Designing an antibody Fv against a bacterial RidA family protein

The target is a bacterial protein of the RidA family, with this sequence: MTRSILAALLLPLLIGCSFEERQRGEIEGTVVIPEMTSRKEIIQPEGVARLPVFSSAVRSGNLIFLSGAIGALPGVNPPQLVEGGVVPETHQTMENIIAVLDAAGATLLDLIKCTVFLADISDYAAVNEVYVQYFPSDPPARSAVAGSGLALGARVEIECIAAVP

The binder is an antibody Fv that starts as: VH: QVQLQQSGPELVRPGVSVKISCKGSGHSFTDSSIHWVRQSHVKSLEWIGVIWVENEKTNYNQRFKGKATMTVDKSSSTAYLELARLTSEDSAIYYCSRREVYSPENKNYWGQGTTLTVSS VL: DIMLTQSPLSLPVSLGDQASISCRSSQGFPSPHREGFLEWYLQKPGQSPKLLIYKLSNRASGVPDRFSGSGSGTDFILKISRVEAEDLGVYYCFQFVQLPYTFGGGTKLEIK

Modelled complex:
Amino acid sequence: MTRSILAALLLPLLIGCSFEERQRGEIEGTVVIPEMTSRKEIIQPEGVARLPVFSSAVRSGNLIFLSGAIGALPGVNPPQLVEGGVVPETHQTMENIIAVLDAAGATLLDLIKCTVFLADISDYAAVNEVYVQYFPSDPPARSAVAGSGLALGARVEIECIAAVP
Amino acid sequence: QVQLQQSGPELVRPGVSVKISCKGSGHSFTDSSIHWVRQSHVKSLEWIGVIWVENEKTNYNQRFKGKATMTVDKSSSTAYLELARLTSEDSAIYYCSRREVYSPENKNYWGQGTTLTVSS
Amino acid sequence: DIMLTQSPLSLPVSLGDQASISCRSSQGFPSPHREGFLEWYLQKPGQSPKLLIYKLSNRASGVPDRFSGSGSGTDFILKISRVEAEDLGVYYCFQFVQLPYTFGGGTKLEIK
Repeated sequence: MTRSILAALLLPLLIGCSFEERQRGEIEGTVVIPEMTSRKEIIQPEGVARLPVFSSAVRSGNLIFLSGAIGALPGVNPPQLVEGGVVPETHQTMENIIAVLDAAGATLLDLIKCTVFLADISDYAAVNEVYVQYFPSDPPARSAVAGSGLALGARVEIECIAAVP
Repeated sequence: QVQLQQSGPELVRPGVSVKISCKGSGHSFTDSSIHWVRQSHVKSLEWIGVIWVENEKTNYNQRFKGKATMTVDKSSSTAYLELARLTSEDSAIYYCSRREVYSPENKNYWGQGTTLTVSS
Repeated sequence: DIMLTQSPLSLPVSLGDQASISCRSSQGFPSPHREGFLEWYLQKPGQSPKLLIYKLSNRASGVPDRFSGSGSGTDFILKISRVEAEDLGVYYCFQFVQLPYTFGGGTKLEIK
């Protein structure tokens, strides 16, 4: 879309963007200017821990790419993990994902893929017992893998992708 | 279909240790978490801890750290609770409870309980 | 630790009555999503506890629809719409939300 529409206030038929109306060709004969689909919309909810080097999530069209979440306490600066090990960390990780999804206008039901990173594979069953409770039906596609370490010494990190209409 | 059979009652003196068993049935035992709970007249139901059978990872209620040790034998589908340095305060009925770790439906089964009496 | 306080401690009822059992937590759960990790158990005389309600409001397999669970924040309720003789025993709430996991003190349902 070209922004030169400003200079041509006499073009009723050109592709243009001004400000977006949300009505799809309803009734009033209102000129509807198509909204540009953003290729990169930044989502930064308050209280979700992050570093300046990444966004909490990025939306591109109907897909939302969430940064990996760990069990960091919301609103705490510098970031601190919830105490108690992998079980409370998995709960807090899921809560942090939910917070980012809420800011994006999405829910856990919109998740289509998640990747679970474990500091130790021996935590796999403990993580799953908590994780599965957040998905009563139709869980997202998933990979699970153990790595050599996670930020802040976290026991679990979960990275997800959502799809919205 | 899923049954948990616990070992019989124990009558012991203070200062000794005891090991309670909880034998499960079925091919899915390794897909379980085993929770240990005790029931006394004074404190009713207290959660002792959990062991995830597949990886043998444990999490203990801090009140029972050093008192309780949870283990499993996958080949015999048996979970164990060992209690050390027993006192009369440890007299209770001890239950094992099995949960399925991969199902969002909560399937939860309990053993019949093992009565432990620690007489002074 | 989250302490769960049940009331009443004893609840005498006639067959066919409605019964309500309250469970109050000593603090709010960390989020509304974790309220779904509250459970209810029935322990009949001489038996081990059995799961009635999981995830706040879901009936376990084989539990009649006269049992219902609800609540939010710190206040949770188990209702029995028509008490039957088989419902006798001690009811416990349990939080599977925050370590260490904890049970309520129990409510004894008695037929009168």

The site is largely helical. It includes the stretches from Val87 to Ile98 and from Ile121 to Tyr134, plus the loop running on to Pro139, and it mixes hydrophobic side chains with the acidic Glu95, Asp123 and Glu129.

Binder residues carry H: for the heavy chain or L: for the light chain, and target residues have no prefix. Numbering is sequential along each chain and follows no antibody scheme. All structures and binding effects here are computed, not measured. Each mutant is compared with the parent sequence, meaning the best design so far.

With L:R34F in place, the binder is predicted to bind far worse. In CDR-L1, L:Arg34 lies against His91 and forms a salt bridge with Glu95. The mutant cannot be placed reliably on the target, plausibly because phenylalanine offers that carboxylate no charged partner.

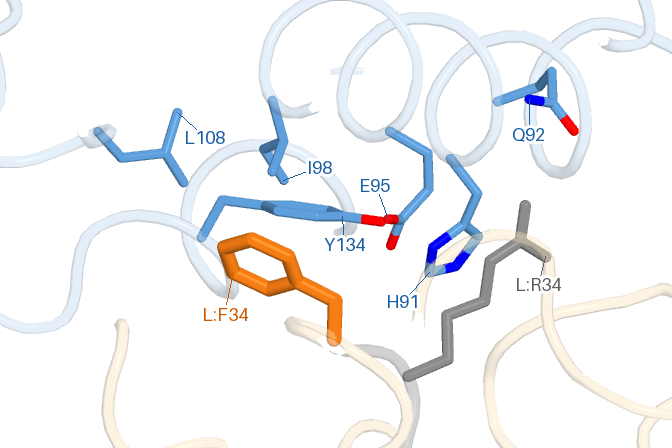
L:R34F near His91, Glu95 and Tyr134, with the old side chain gray, the new one orange and target residues blue. Only one of the repeated predictions is pictured each time, with dashes for its possible hydrogen bonds; only those that persist from model to model count as bonds in the text.

With L:R34H, L:K55R and L:Y101W together, predicted binding is far weaker than for the parent sequence. Originally L:Arg34 pairs with Glu95, L:Lys55 hydrogen-bonds to the Gln133 backbone, and L:Tyr101 grazes Val87. No dependable complex emerges. Losing the arginine is again a suspect, but the changes cannot be separated.

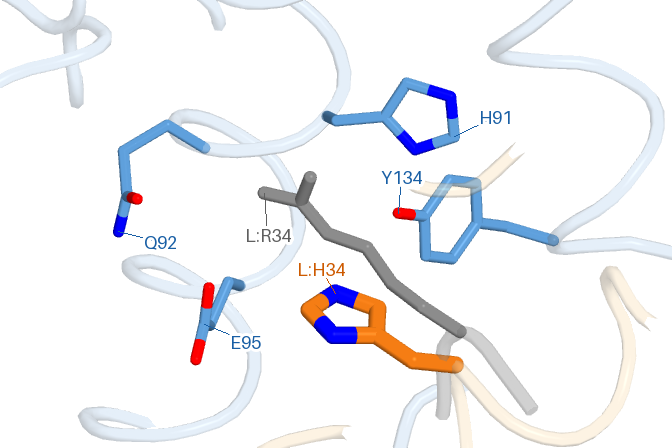
L:R34H beside His91, Gln92, Glu95 and Tyr134.

H:V101K pushes predicted binding sharply downward. In CDR-H3, H:Val101 rests against Glu129, so lysine might seem a natural partner, yet the mutant's binding mode is uncertain. A long, charged side chain may fit poorly where a compact hydrophobic one sits.

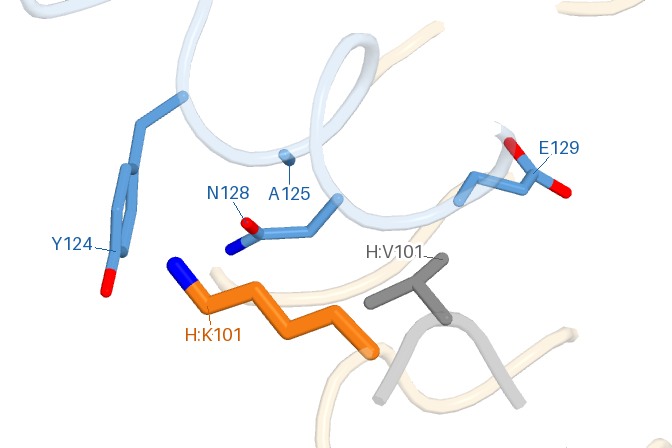
H:V101K among Tyr124, Ala125, Asn128 and Glu129.

The binder bearing H:N106V is predicted to engage the target more tightly than the parent sequence does. This CDR-H3 asparagine has no lasting contact, while valine brushes Gln133, and nearby H:Pro104 now reaches Pro139. The benefit may be indirect, through the way the loop settles. The change is carried forward.

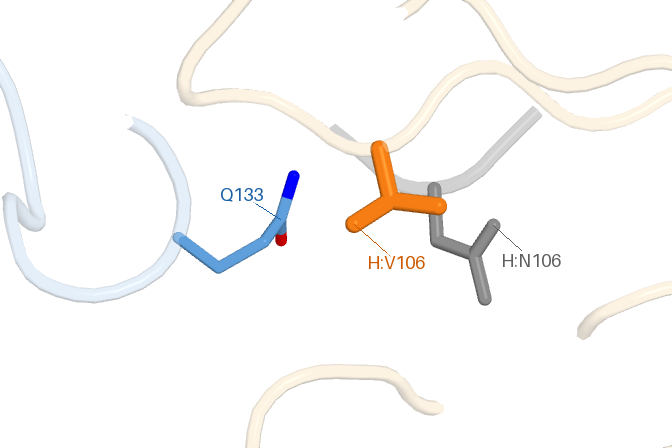
H:N106V next to Gln133.

Modeled next are H:E54Y and H:R99K, which appear to impair binding. H:Glu54 only skims Tyr124 and Ala125, whereas tyrosine leans on Ser122. H:Lys99 still touches Glu129 but lacks the arginine's salt bridge, and H:Trp52 loses its hydrogen bond to the same glutamate. Poorer pairing with Glu129 is a possible cause, though neither change is tested alone.

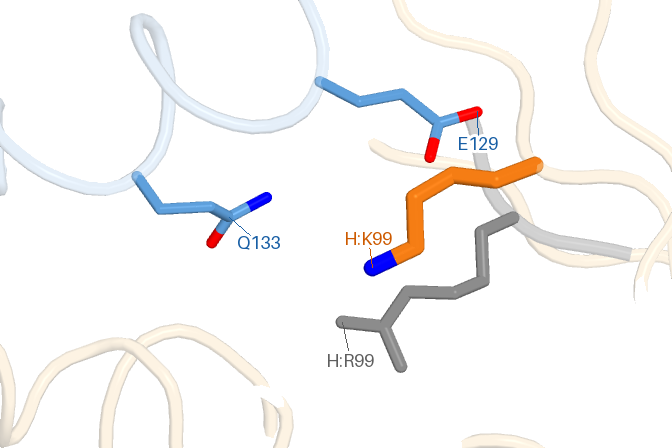
H:R99K with Glu129 and Gln133.

Combining H:K57Y and L:F96T makes predicted binding much weaker. In the parent sequence, H:Lys57 touches Ser122 and forms a salt bridge with Asp123, while L:Phe96 lies against Glu129. The mutant yields no trustworthy structure, and either the lost charge or the lost bulk could be responsible.

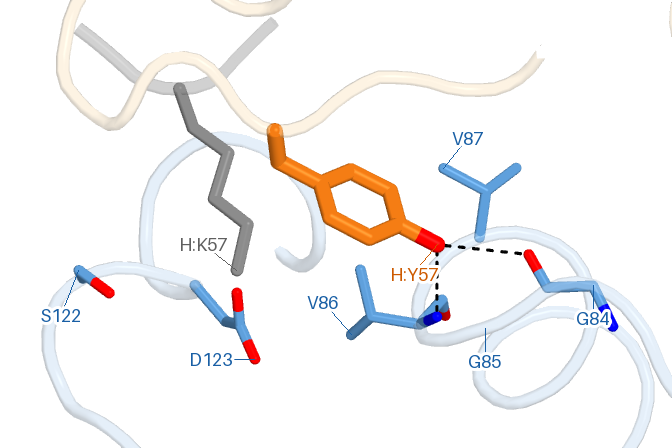
H:K57Y near Val87, Ser122 and Asp123.

With H:P104L, L:H33E and L:F96L in place, the binder is expected to bind better. H:Leu104 keeps the proline's contacts with Val132 and Pro139, and L:Glu33 keeps the histidine's with Ile98 and Tyr134. L:Leu96 gives up Glu129 for a faint touch on His91. Meanwhile L:Arg34 gains a hydrogen bond to His91 and contact with Tyr134. These contacts single out no one change, and all three are carried forward.

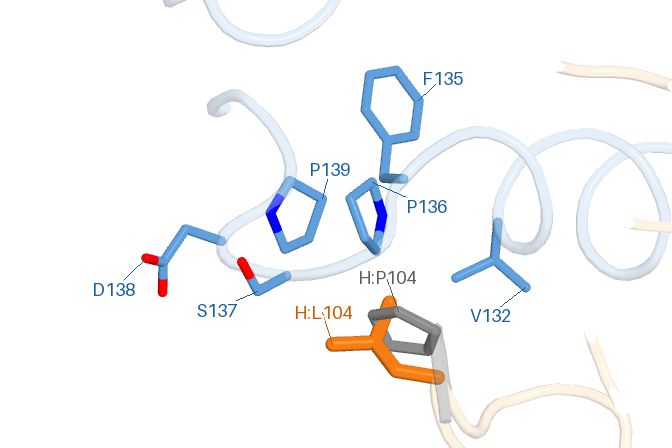
H:P104L beside Val132, Phe135 and Pro139.

With the reversions H:L104P and L:L96F, computed binding is weaker than for the parent sequence. Proline keeps Val132 but loses Pro139, and L:Phe96 trades the light His91 contact for Glu129 again. At least one of the leucines therefore seems useful.

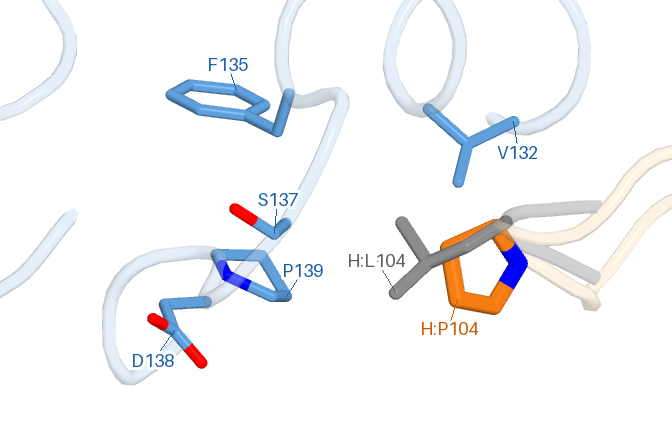
H:L104P with Val132, Phe135 and Pro139.

Together, H:S103R and L:S31T push predicted binding downward. H:Ser103 grazes Val132 and Gln133, while arginine finds no stable partner. L:Thr31 preserves the serine's hydrogen bond to Glu95 and also presses against that residue. Elsewhere, H:Trp52 loses its hydrogen bond to Glu129 and contacts around Ser122 reshuffle, so the cost may be indirect.

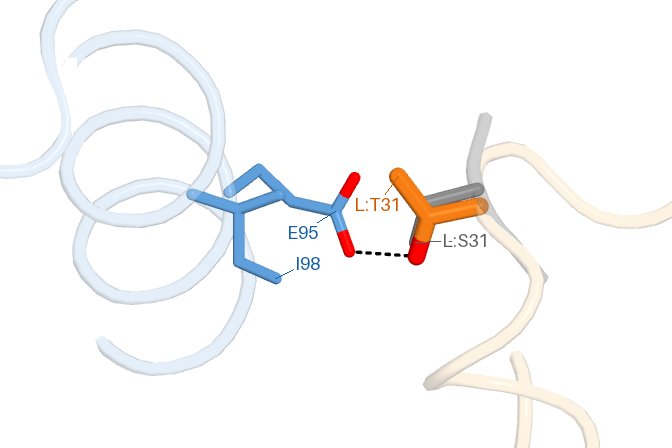
L:S31T next to Glu95 and Ile98.

The binder bearing H:N55E and H:V101I is predicted to engage the target about as tightly as the parent sequence does. H:Glu55 retains the Ser122 contact and adds Ala125, including a hydrogen bond to its backbone. H:Ile101 stays against Glu129 but loses the valine's Ala125 contact and backbone hydrogen bond to Asn128. Gains and losses may cancel, and neither change is kept.

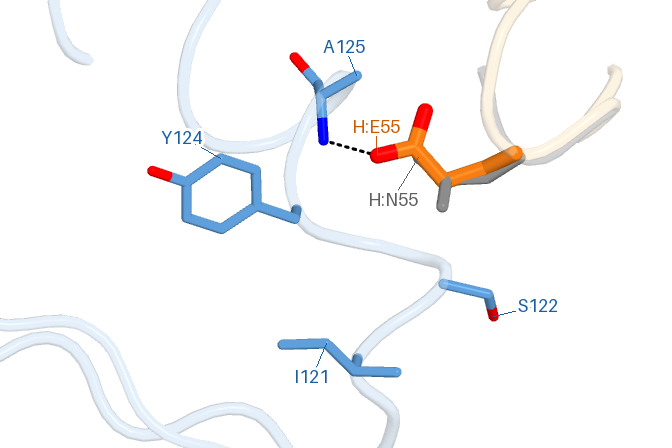
H:N55E near Ile121, Ser122, Tyr124 and Ala125.

Modeled on its own, H:L104P appears to impair binding. Leucine touches Val132 and Pro139, whereas proline touches Val132 and Pro136. H:Lys57 also loses a hydrogen bond to Ser122, and L:Arg34 parts from Tyr134. This isolates a contribution from H:Leu104, whose longer side chain probably fills this hydrophobic patch better.

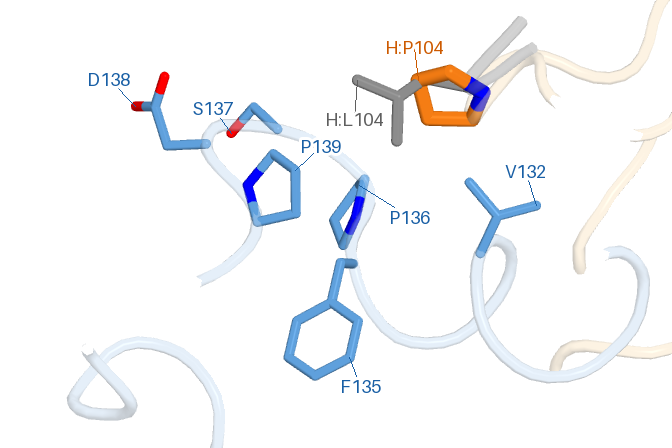
H:L104P among Val132, Pro136 and Pro139.

H:Y102F makes predicted binding weaker. The CDR-H3 ring still lies against Tyr124 and Asn128 and even adds Ala125, but H:Leu104 loses Val132. The tyrosine hydroxyl has no evident hydrogen bond to the target, so the local contacts do not explain the drop.

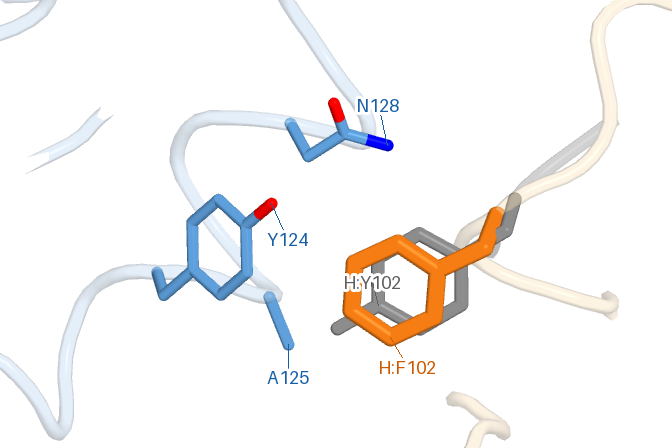
H:Y102F with Tyr124, Ala125 and Asn128.

With H:Y102S in place, the binder is predicted to bind worse. Serine holds neither Tyr124 nor Asn128, and H:His35 replaces H:Trp52 as a hydrogen-bond partner of Glu129. Since phenylalanine also falls short, the position seems to favor the ring and hydroxyl together.

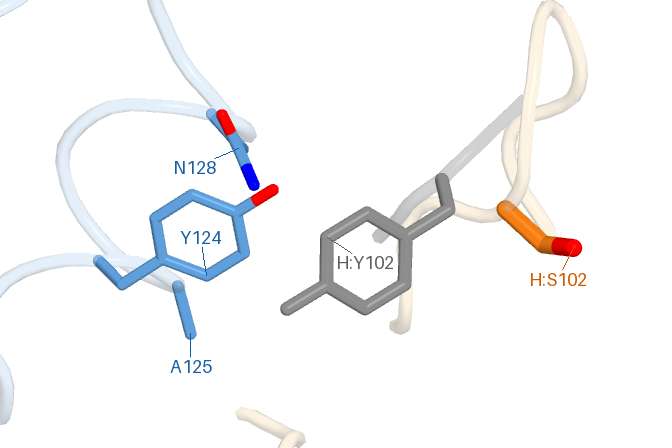
H:Y102S with Tyr124, Ala125 and Asn128.

With H:N55Y and L:E33H, predicted binding is stronger than for the parent sequence. In CDR-H2, tyrosine extends the asparagine's Ser122 contact to Ile121. The restored L:His33 keeps Ile98 but not Tyr134. Covering hydrophobic Ile121 may help, as may removing a negative charge from a loop facing Glu95. Both changes are carried forward, although hydrogen bonds from H:Lys57 to Ser122 and from L:Arg34 to His91 disappear.

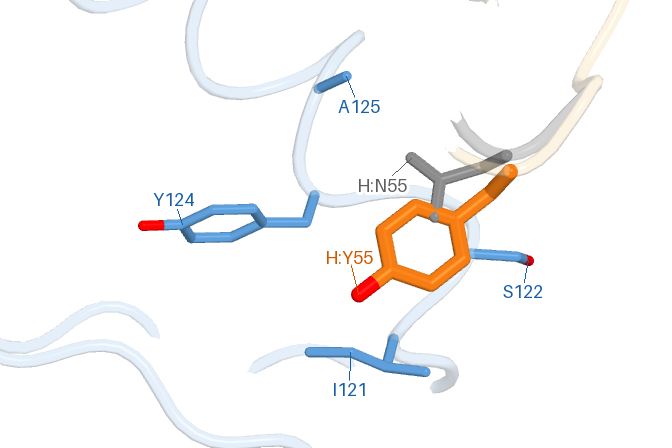
H:N55Y beside Ile121, Ser122, Tyr124 and Ala125.

The pair L:F37D and L:L99I pushes computed binding steeply downward. L:Phe37 nestles against His91, Gln133 and Tyr134, whereas aspartate only brushes His91 and Gln133. L:Ile99 keeps the leucine's Val87 contact but loses Pro88, and the salt bridge from L:Arg34 to Glu95 breaks. Putting a small charged group in an aromatic ring's place is probably costly, though its share is unknown.

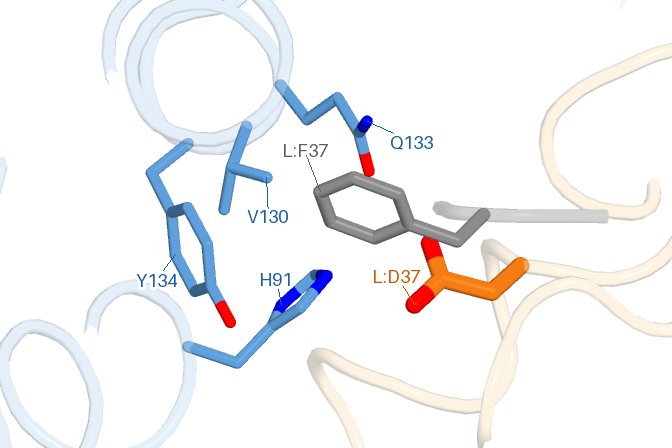
L:F37D among His91, Val130, Gln133 and Tyr134.

The binder bearing H:W52I and H:K57T is predicted to engage the target far less tightly than the parent sequence does. H:Trp52 covers Val87, Ala125 and Ala126 and hydrogen-bonds to Glu129, while H:Lys57 pairs with Asp123. The mutant has no convincing placement. Isoleucine lacks the indole's breadth and hydrogen-bond donor, and threonine lacks the charge, so either could contribute.

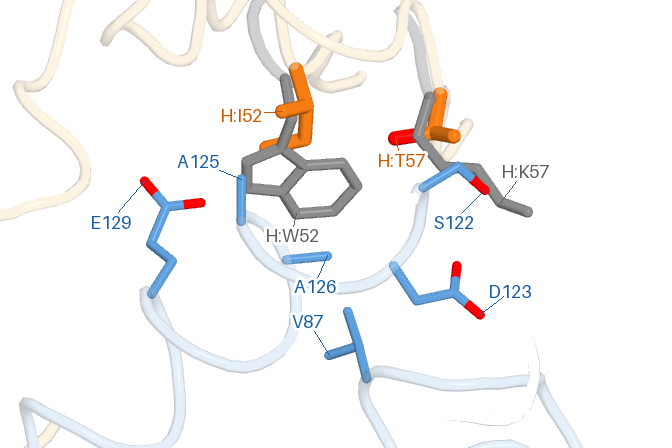
H:W52I and H:K57T near Val87, Asp123, Ala125 and Glu129.

When H:Y55W and L:S31R are modeled, they appear to impair binding. Tryptophan touches Ile121 and Ser122 just as tyrosine does. L:Arg31 loses the serine's hydrogen bond to Glu95 without finding another partner, and L:Leu99 slips off Pro88. The blame cannot be divided, but a positive charge near an acid evidently does not guarantee a salt bridge.

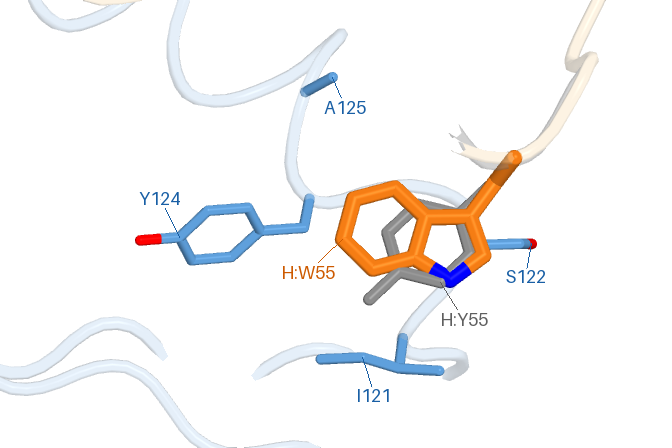
H:Y55W next to Ile121, Ser122, Tyr124 and Ala125.

The best design overall carries H:N55Y, H:P104L, H:N106V and L:F96L. Its interface is modeled with confidence, and it is predicted to bind far better than the starting design. Its sequence is: VH: QVQLQQSGPELVRPGVSVKISCKGSGHSFTDSSIHWVRQSHVKSLEWIGVIWVEYEKTNYNQRFKGKATMTVDKSSSTAYLELARLTSEDSAIYYCSRREVYSLEVKNYWGQGTTLTVSS VL: DIMLTQSPLSLPVSLGDQASISCRSSQGFPSPHREGFLEWYLQKPGQSPKLLIYKLSNRASGVPDRFSGSGSGTDFILKISRVEAEDLGVYYCFQLVQLPYTFGGGTKLEIK

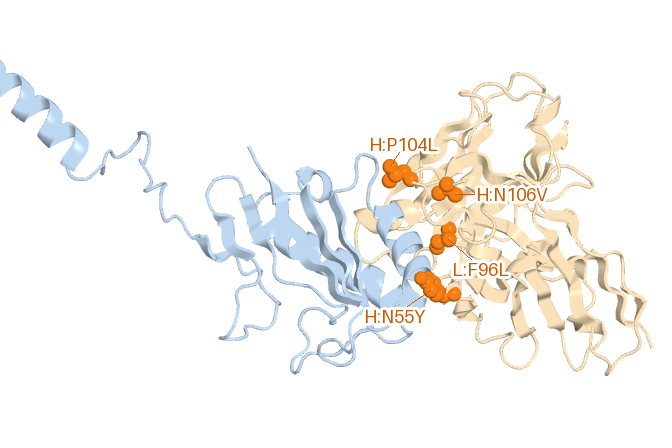
The final complex, with the target pale blue, the binder pale orange and side chains that differ from the start as orange spheres.

For this target, the predictions favor well-placed partners for the acidic residues: L:Arg34 and L:Ser31 for Glu95, H:Lys57 for Asp123, and H:Ser33, H:Trp52 and H:Arg99 for Glu129. Of these, only L:Arg34 is tested alone.

Around them, the predictions favor hydrophobic and aromatic side chains. Single changes support leucine at H:104 against Val132 and Pro139, tyrosine at H:102 against Tyr124 and Asn128, and valine at H:101 and H:106. Contacts and combined changes suggest aromatic rings at H:55 and L:37, and leucine at L:99. The predictions argue against removing salt bridges, shrinking the aromatic residues at H:52, H:102 and L:37, and introducing long positive side chains merely because an acid lies nearby.